The target is stringent starvation protein B from Acetobacteraceae.

Target sequence: MAEDDDTPIPESLLPYDEWTEDALRLVVLRALDHASREGMPGEHHFYITFATAHPGVIMPDRLRAQYPDEMTIVLQHQYRDLSVDAEAQRFSVRLSFGGVPATLDIPLDAITAFADPAVRFGLQFAARVPEAPEEAPAAAPEPAPPPPEQGPAEVVSLDAFRRRPPAKD

Starting binder sequence: SNNMTALERLAEKNPEFYEEARKEAEKLSTEELAKRSEELFKEFDDIMLKLPPSQWMDLEAPSVPPEAIRLYIKAAYFYKEAERRRQ

All structures and binding effects here are model predictions, and experiments might show otherwise.

## Variant 1

With Leu7 to Asp, Leu59 to Glu and Tyr79 to Phe, the binder is predicted to be a much looser partner. In the starting design, Leu7 (helix 1) hydrogen-bonds through its backbone to target Glu43, loop residue Leu59 rests on target Pro117, and Tyr79 (helix 5) lies against target His77. The variant cannot be placed reliably. Acids beside a glutamate and a nonpolar proline ring are plausible liabilities.

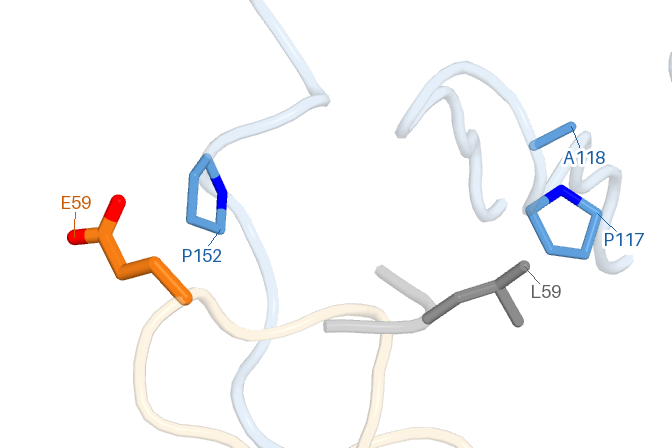
Leu59 to Glu, overlaid on the earlier pose near target Pro117 and Ala118, with the old side chain gray, the new one orange and target residues blue. The close-ups each come from a single predicted structure, whose polar contacts are dashed; the text follows the consensus of the predictions, so the two can differ.

## Variant 2

The model says Ala6 to Arg, Glu38 to Lys and Phe41 to Ile greatly weaken the interface. Ala6 (helix 1) sits against target Ala118, while Glu38 and Phe41 (helix 3) meet target Gln78 and Gln76. No dependable pose emerges. Arginine may crowd a close fit, and isoleucine lacks phenylalanine's broad face.

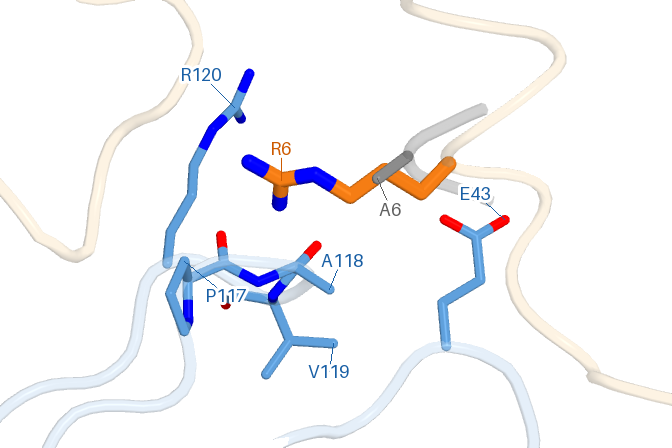
Ala6 to Arg, overlaid on the earlier pose near target Ala118 and Arg120.

## Variant 3

Against the running best, Phe44 to Tyr, Leu49 to Tyr and Ser54 to Thr likely lose heavily on binding. On helix 3, Phe44 grazes target His45 and Tyr47, and Leu49 presses against that tyrosine. Ser54 (helix 4) just reaches target Gln124. All the replacements are larger, so crowding is possible, but the variant's placement is too uncertain to tell.

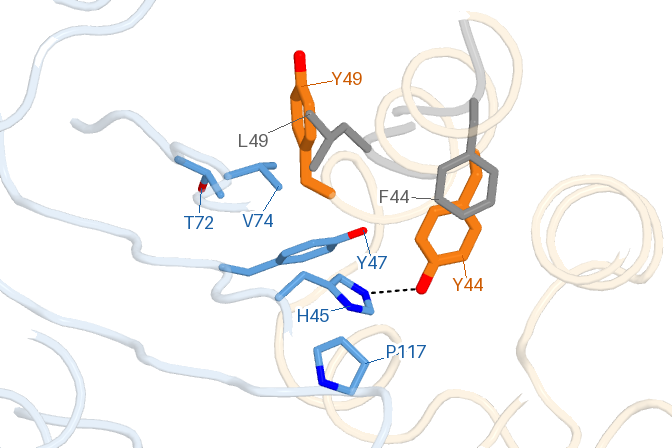
Leu49 to Tyr and Phe44 to Tyr, with target His45, Tyr47 and Val74.

## Variant 4

Arg9 to Met, Glu38 to Ile and Ala76 to Glu likely make a looser binder. Arg9 (helix 1) hydrogen-bonds to the backbone of target Ala118, which methionine's side chain cannot do, and Ile38 only brushes target Gln78. Position 76 (helix 5) goes from grazing target Glu43 to pressing a like charge against it.

The pose shifts: binder Lys80 gains a salt bridge to target Glu43, while binder Tyr72 stops resting on it. The new bridge apparently does not cover the losses.

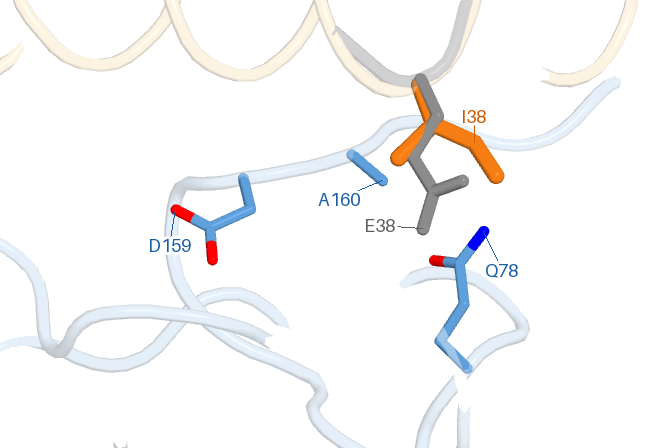
Glu38 to Ile near target Gln78, with the old binder overlaid on the new pose.

## Variant 5

Ala6 to Met, Asp45 to Glu and Met48 to Lys are expected to lower affinity sharply. Asp45 and Met48 (helix 3) both lie against target Tyr47, with Asp45 also hydrogen-bonding to it and touching target Val74. The model finds no convincing arrangement for the variant. A longer acid could misplace that bond, lysine brings charge to a greasy contact, and Met6 may crowd target Ala118.

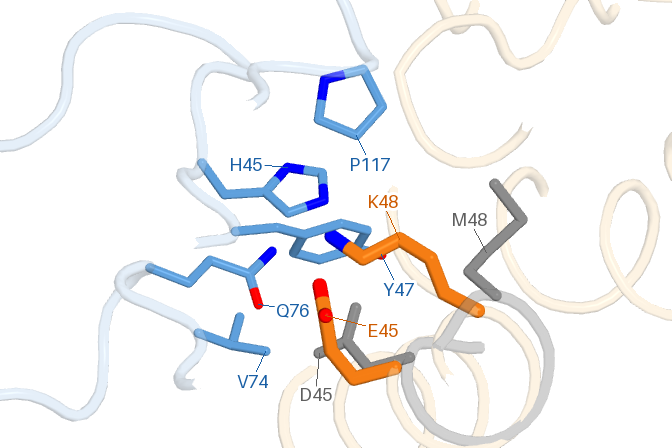
Asp45 to Glu and Met48 to Lys, overlaid on the earlier pose near target Tyr47 and Val74.

## Variant 6

For Arg9 to Glu, Phe44 to Pro and Leu59 to Arg, the predicted call is much weaker binding. The pose is unresolved. Glu9 cannot donate arginine's hydrogen bond to target Ala118, Pro44 probably disrupts helix 3, and Arg59 replaces the nonpolar partner of target Pro117 with a charged one.

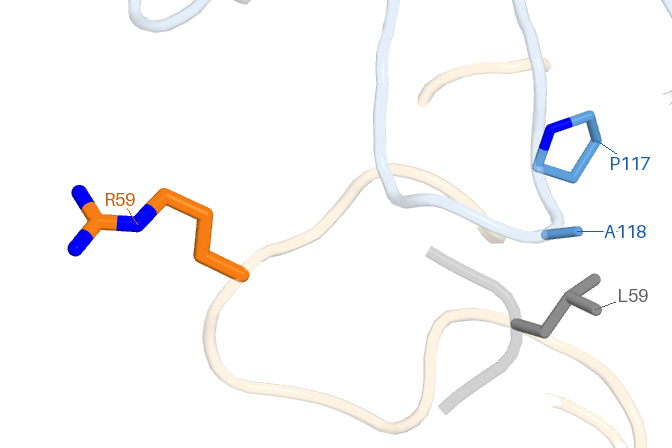
Leu59 to Arg, overlaid on the earlier pose near target Pro117 and Ala118.

## Variant 7

If Asp58 to Asn, Tyr72 to Pro and Tyr79 to Trp are introduced, the target is predicted to hold the binder far more loosely. Loop residue Asp58 forms a salt bridge with target Arg120, and Tyr72 (helix 5) hydrogen-bonds to target Glu43. Neither replacement can reproduce that chemistry, and proline may also kink the helix. Without a trustworthy pose, the fit of Trp79 against target His77 is unknown.

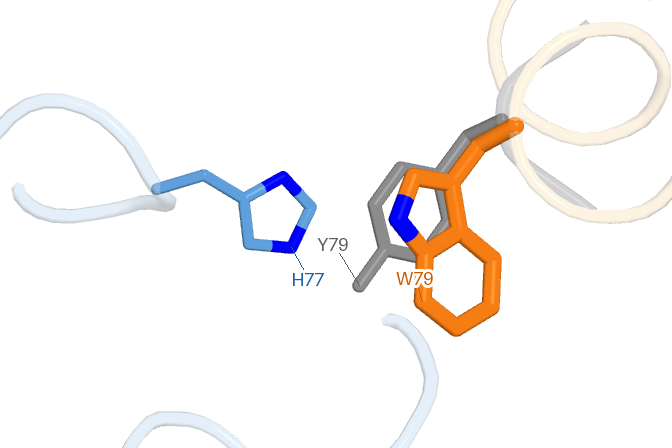
Tyr79 to Trp, overlaid on the earlier pose beside target His77.

## Variant 8

The model says Arg9 to Met, Ser54 to His and Tyr79 to Thr weaken the interface. Met9 again gives up the bond to target Ala118, and the short Thr79 loses touch with target His77. His54 skims target Gln124 much as serine does. Removing the like charge near target Arg120 seems not to repay the lost contacts.

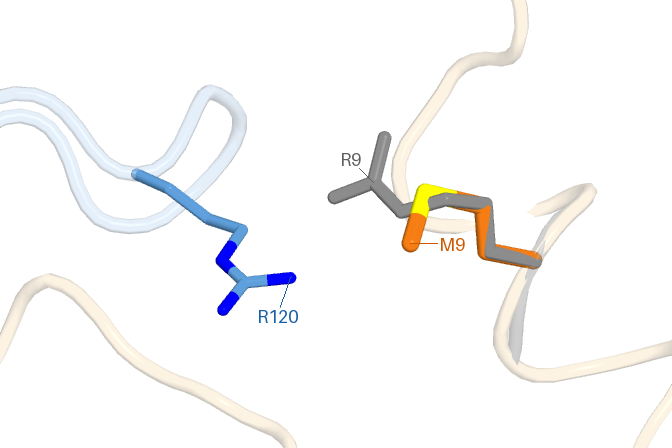
Arg9 to Met near target Arg120, with the old binder overlaid on the new pose.

## Variant 9

Ala6 to Glu, Leu59 to Pro and Ala76 to Ile likely lose to the running best by a wide margin. The variant has no reliable placement. Both alanines give way to larger groups, near target Ala118 and Glu43 respectively, and proline may reshape the binder loop that meets target Pro117.

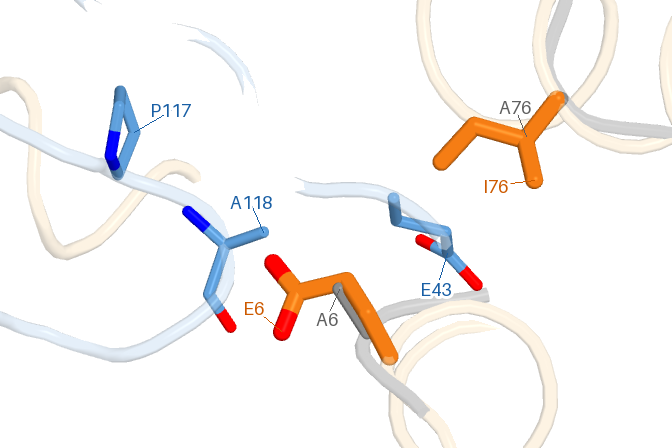
Ala6 to Glu and Ala76 to Ile, overlaid on the earlier pose near target Glu43 and Ala118.

## Variant 10

Glu38 to Arg, Phe44 to Trp and Asp58 to Glu likely make a far looser binder. Arg38 reverses the charge facing target Gln78, Trp44 adds bulk near target His45 and Tyr47, and Glu58 lengthens the acid paired with target Arg120. The model cannot settle on a pose, so the cause remains open.

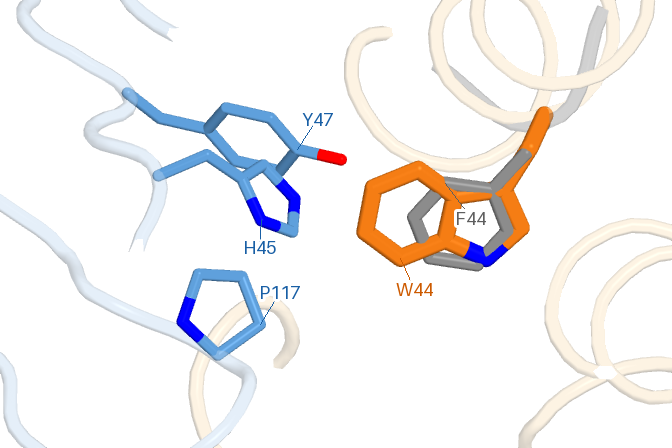
Phe44 to Trp, overlaid on the earlier pose near target His45 and Tyr47.

## Variant 11

Ala6 to His, Arg9 to Asp and Tyr79 to Gln are expected to cut affinity steeply. No credible pose results. His6 may be too large beside target Ala118, Asp9 cannot donate a bond to that residue's backbone, and Gln79 removes the ring facing target His77. An acid at position 9 might attract target Arg120, but neither variant carrying one shows a benefit.

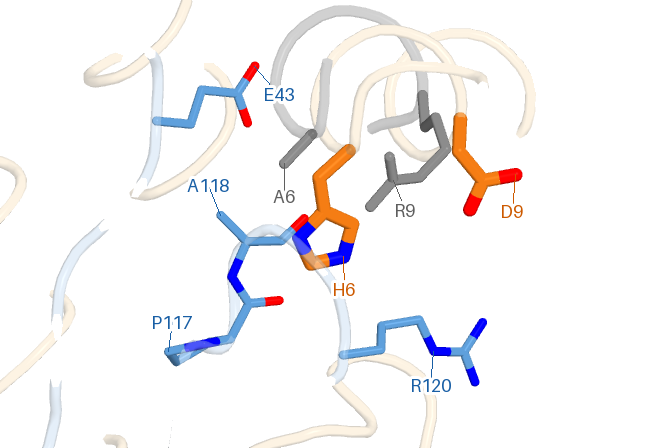
Ala6 to His and Arg9 to Asp, with target Ala118 and Arg120.

## Variant 12

For Thr30 to Val, Glu38 to Gln and Asp45 to His, the predicted call is much stronger binding. All lie on helix 3, and position 30 has no lasting target contact before or after. Where Glu38 simply rests on target Gln78, Gln38 hydrogen-bonds to it and to target His77, and also lies against that histidine. Binder His45 keeps aspartate's contacts with target Tyr47 and Val74, adds a hydrogen bond to target Gln76, and touches the target's own His45.

Elsewhere, binder Phe41 reaches target His77, and Met57 (helix 4) reaches target Ala115 and Gln124. Side chains that can both donate and accept hydrogen bonds probably suit this polar patch better than acids, though no edit is tested alone. This variant becomes the running best, and all three edits carry forward.

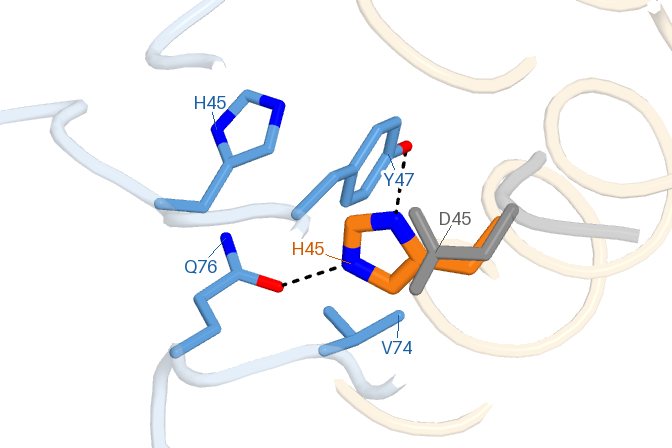
Asp45 to His, with target His45, Tyr47, Val74 and Gln76.

## Variant 13

With Asp46 to Ala, Gln55 to Glu and Ala61 to Gly, the binder is predicted to be a tighter partner. These sit in helix 3, helix 4 and the following loop, respectively. None touches the target consistently before or after, so contacts do not explain the gain. Alanine favors helices and glycine frees a loop, so an effect on the binder's shape is possible. These edits carry forward into the new running best.

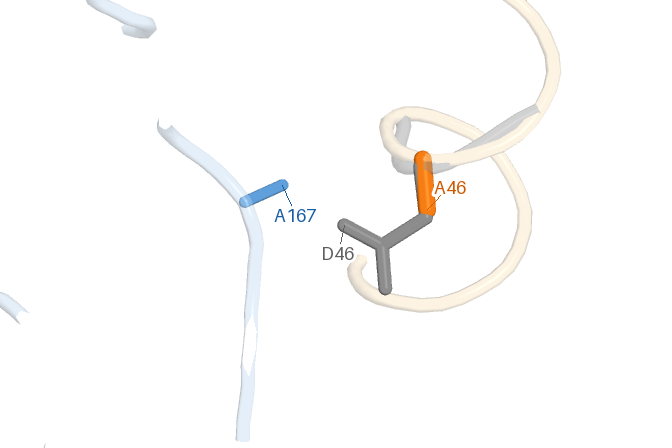
Asp46 to Ala, with target Ala167 drawn and the old binder overlaid on the new pose.

## Variant 14

The model says Lys42 to Asp, His45 to Asn and Trp56 to Arg leave the interface about as strong. Position 42 (helix 3) stays clear of the target. Asn45 keeps the hydrogen bonds to target Tyr47 and Gln76 and the contact with Val74, but no longer lies against target His45 or Tyr47. On helix 4, Arg56 rests on target Tyr47 as tryptophan does, trading target Ala115 for a hydrogen bond and contact with Thr72.

Binder Gln38 moves from target His77 to Gln78, binder Leu49 moves from target Tyr47 to Val74, and binder Arg9 nears the like charge of target Arg120. Gains and losses seem to cancel, and the edits are not kept.

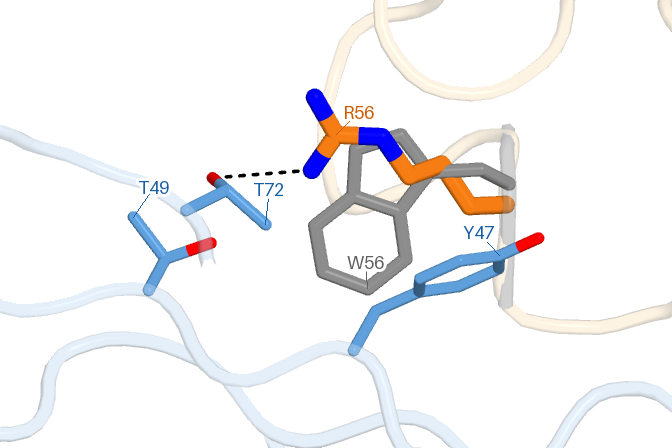
Trp56 to Arg near target Tyr47 and Thr72, with the old binder overlaid on the new pose.

## Variant 15

Against the running best, Leu7 to Met, Met57 to Tyr and Leu59 to Asp likely lose heavily on binding. Met57 lies across target Ala115, Gly122 and Gln124, where a rigid ring may fit poorly. Leu59 covers target Pro117 and Ala118, a nonpolar patch ill suited to aspartate, and makes a backbone-to-backbone hydrogen bond with Pro117. Met7 could in principle keep the backbone bond to target Glu43, but the variant's pose is too uncertain to check.

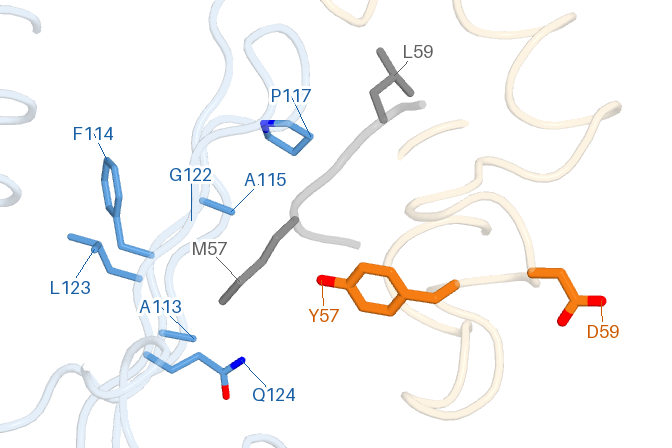
Met57 to Tyr and Leu59 to Asp, overlaid on the earlier pose near target Ala115, Pro117, Gly122 and Gln124.

## What the target wants

The best design overall is variant 13, with Val30, Gln38, His45, Ala46, Glu55 and Gly61. It is predicted to bind far better than the start, with a confidently modelled interface.

Final binder sequence: SNNMTALERLAEKNPEFYEEARKEAEKLSVEELAKRSQELFKEFHAIMLKLPPSEWMDLEGPSVPPEAIRLYIKAAYFYKEAERRRQ

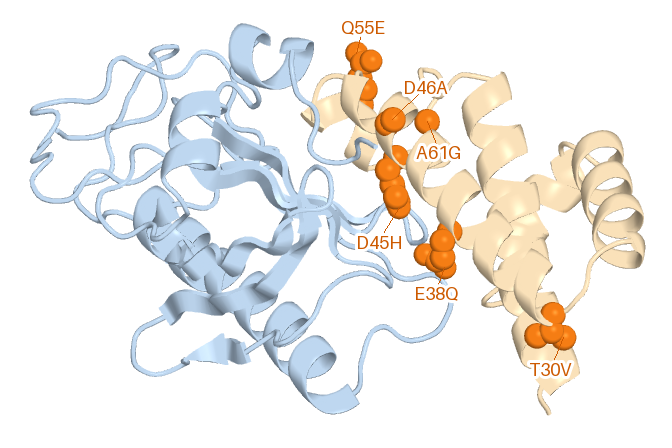
The final complex, with the target pale blue, the binder pale orange and side chains changed from the start as orange spheres.

The predictions favor neutral hydrogen-bonding side chains along the target's Gln76 to Gln78 loop: Gln at binder position 38, and His or possibly Asn at 45. Binder Phe41 and Tyr79 supply rings against the same loop. Target Tyr47 is covered by binder Met48, Leu49 and Trp56, although Arg56 is tolerated in one combination.

Across target Ala115 to Gln124, the favored binder residues are a small Ala6, a hydrogen-bond donor in Arg9, a flexible Met57, a nonpolar Leu59, and the acids Asp58 and Glu60 beside target Arg120. Target Glu43 takes hydrogen bonds from binder Thr5, Tyr72 and the Leu7 backbone.

The predictions disfavor bulk at binder position 6, charge at 59, positive charge at 38, an acid near target Glu43, and proline within helices. Every variant replacing Arg9, Phe44 or Tyr79 also scores worse. Because edits always come in groups, these are inferred preferences, and some edits may be harmless alone.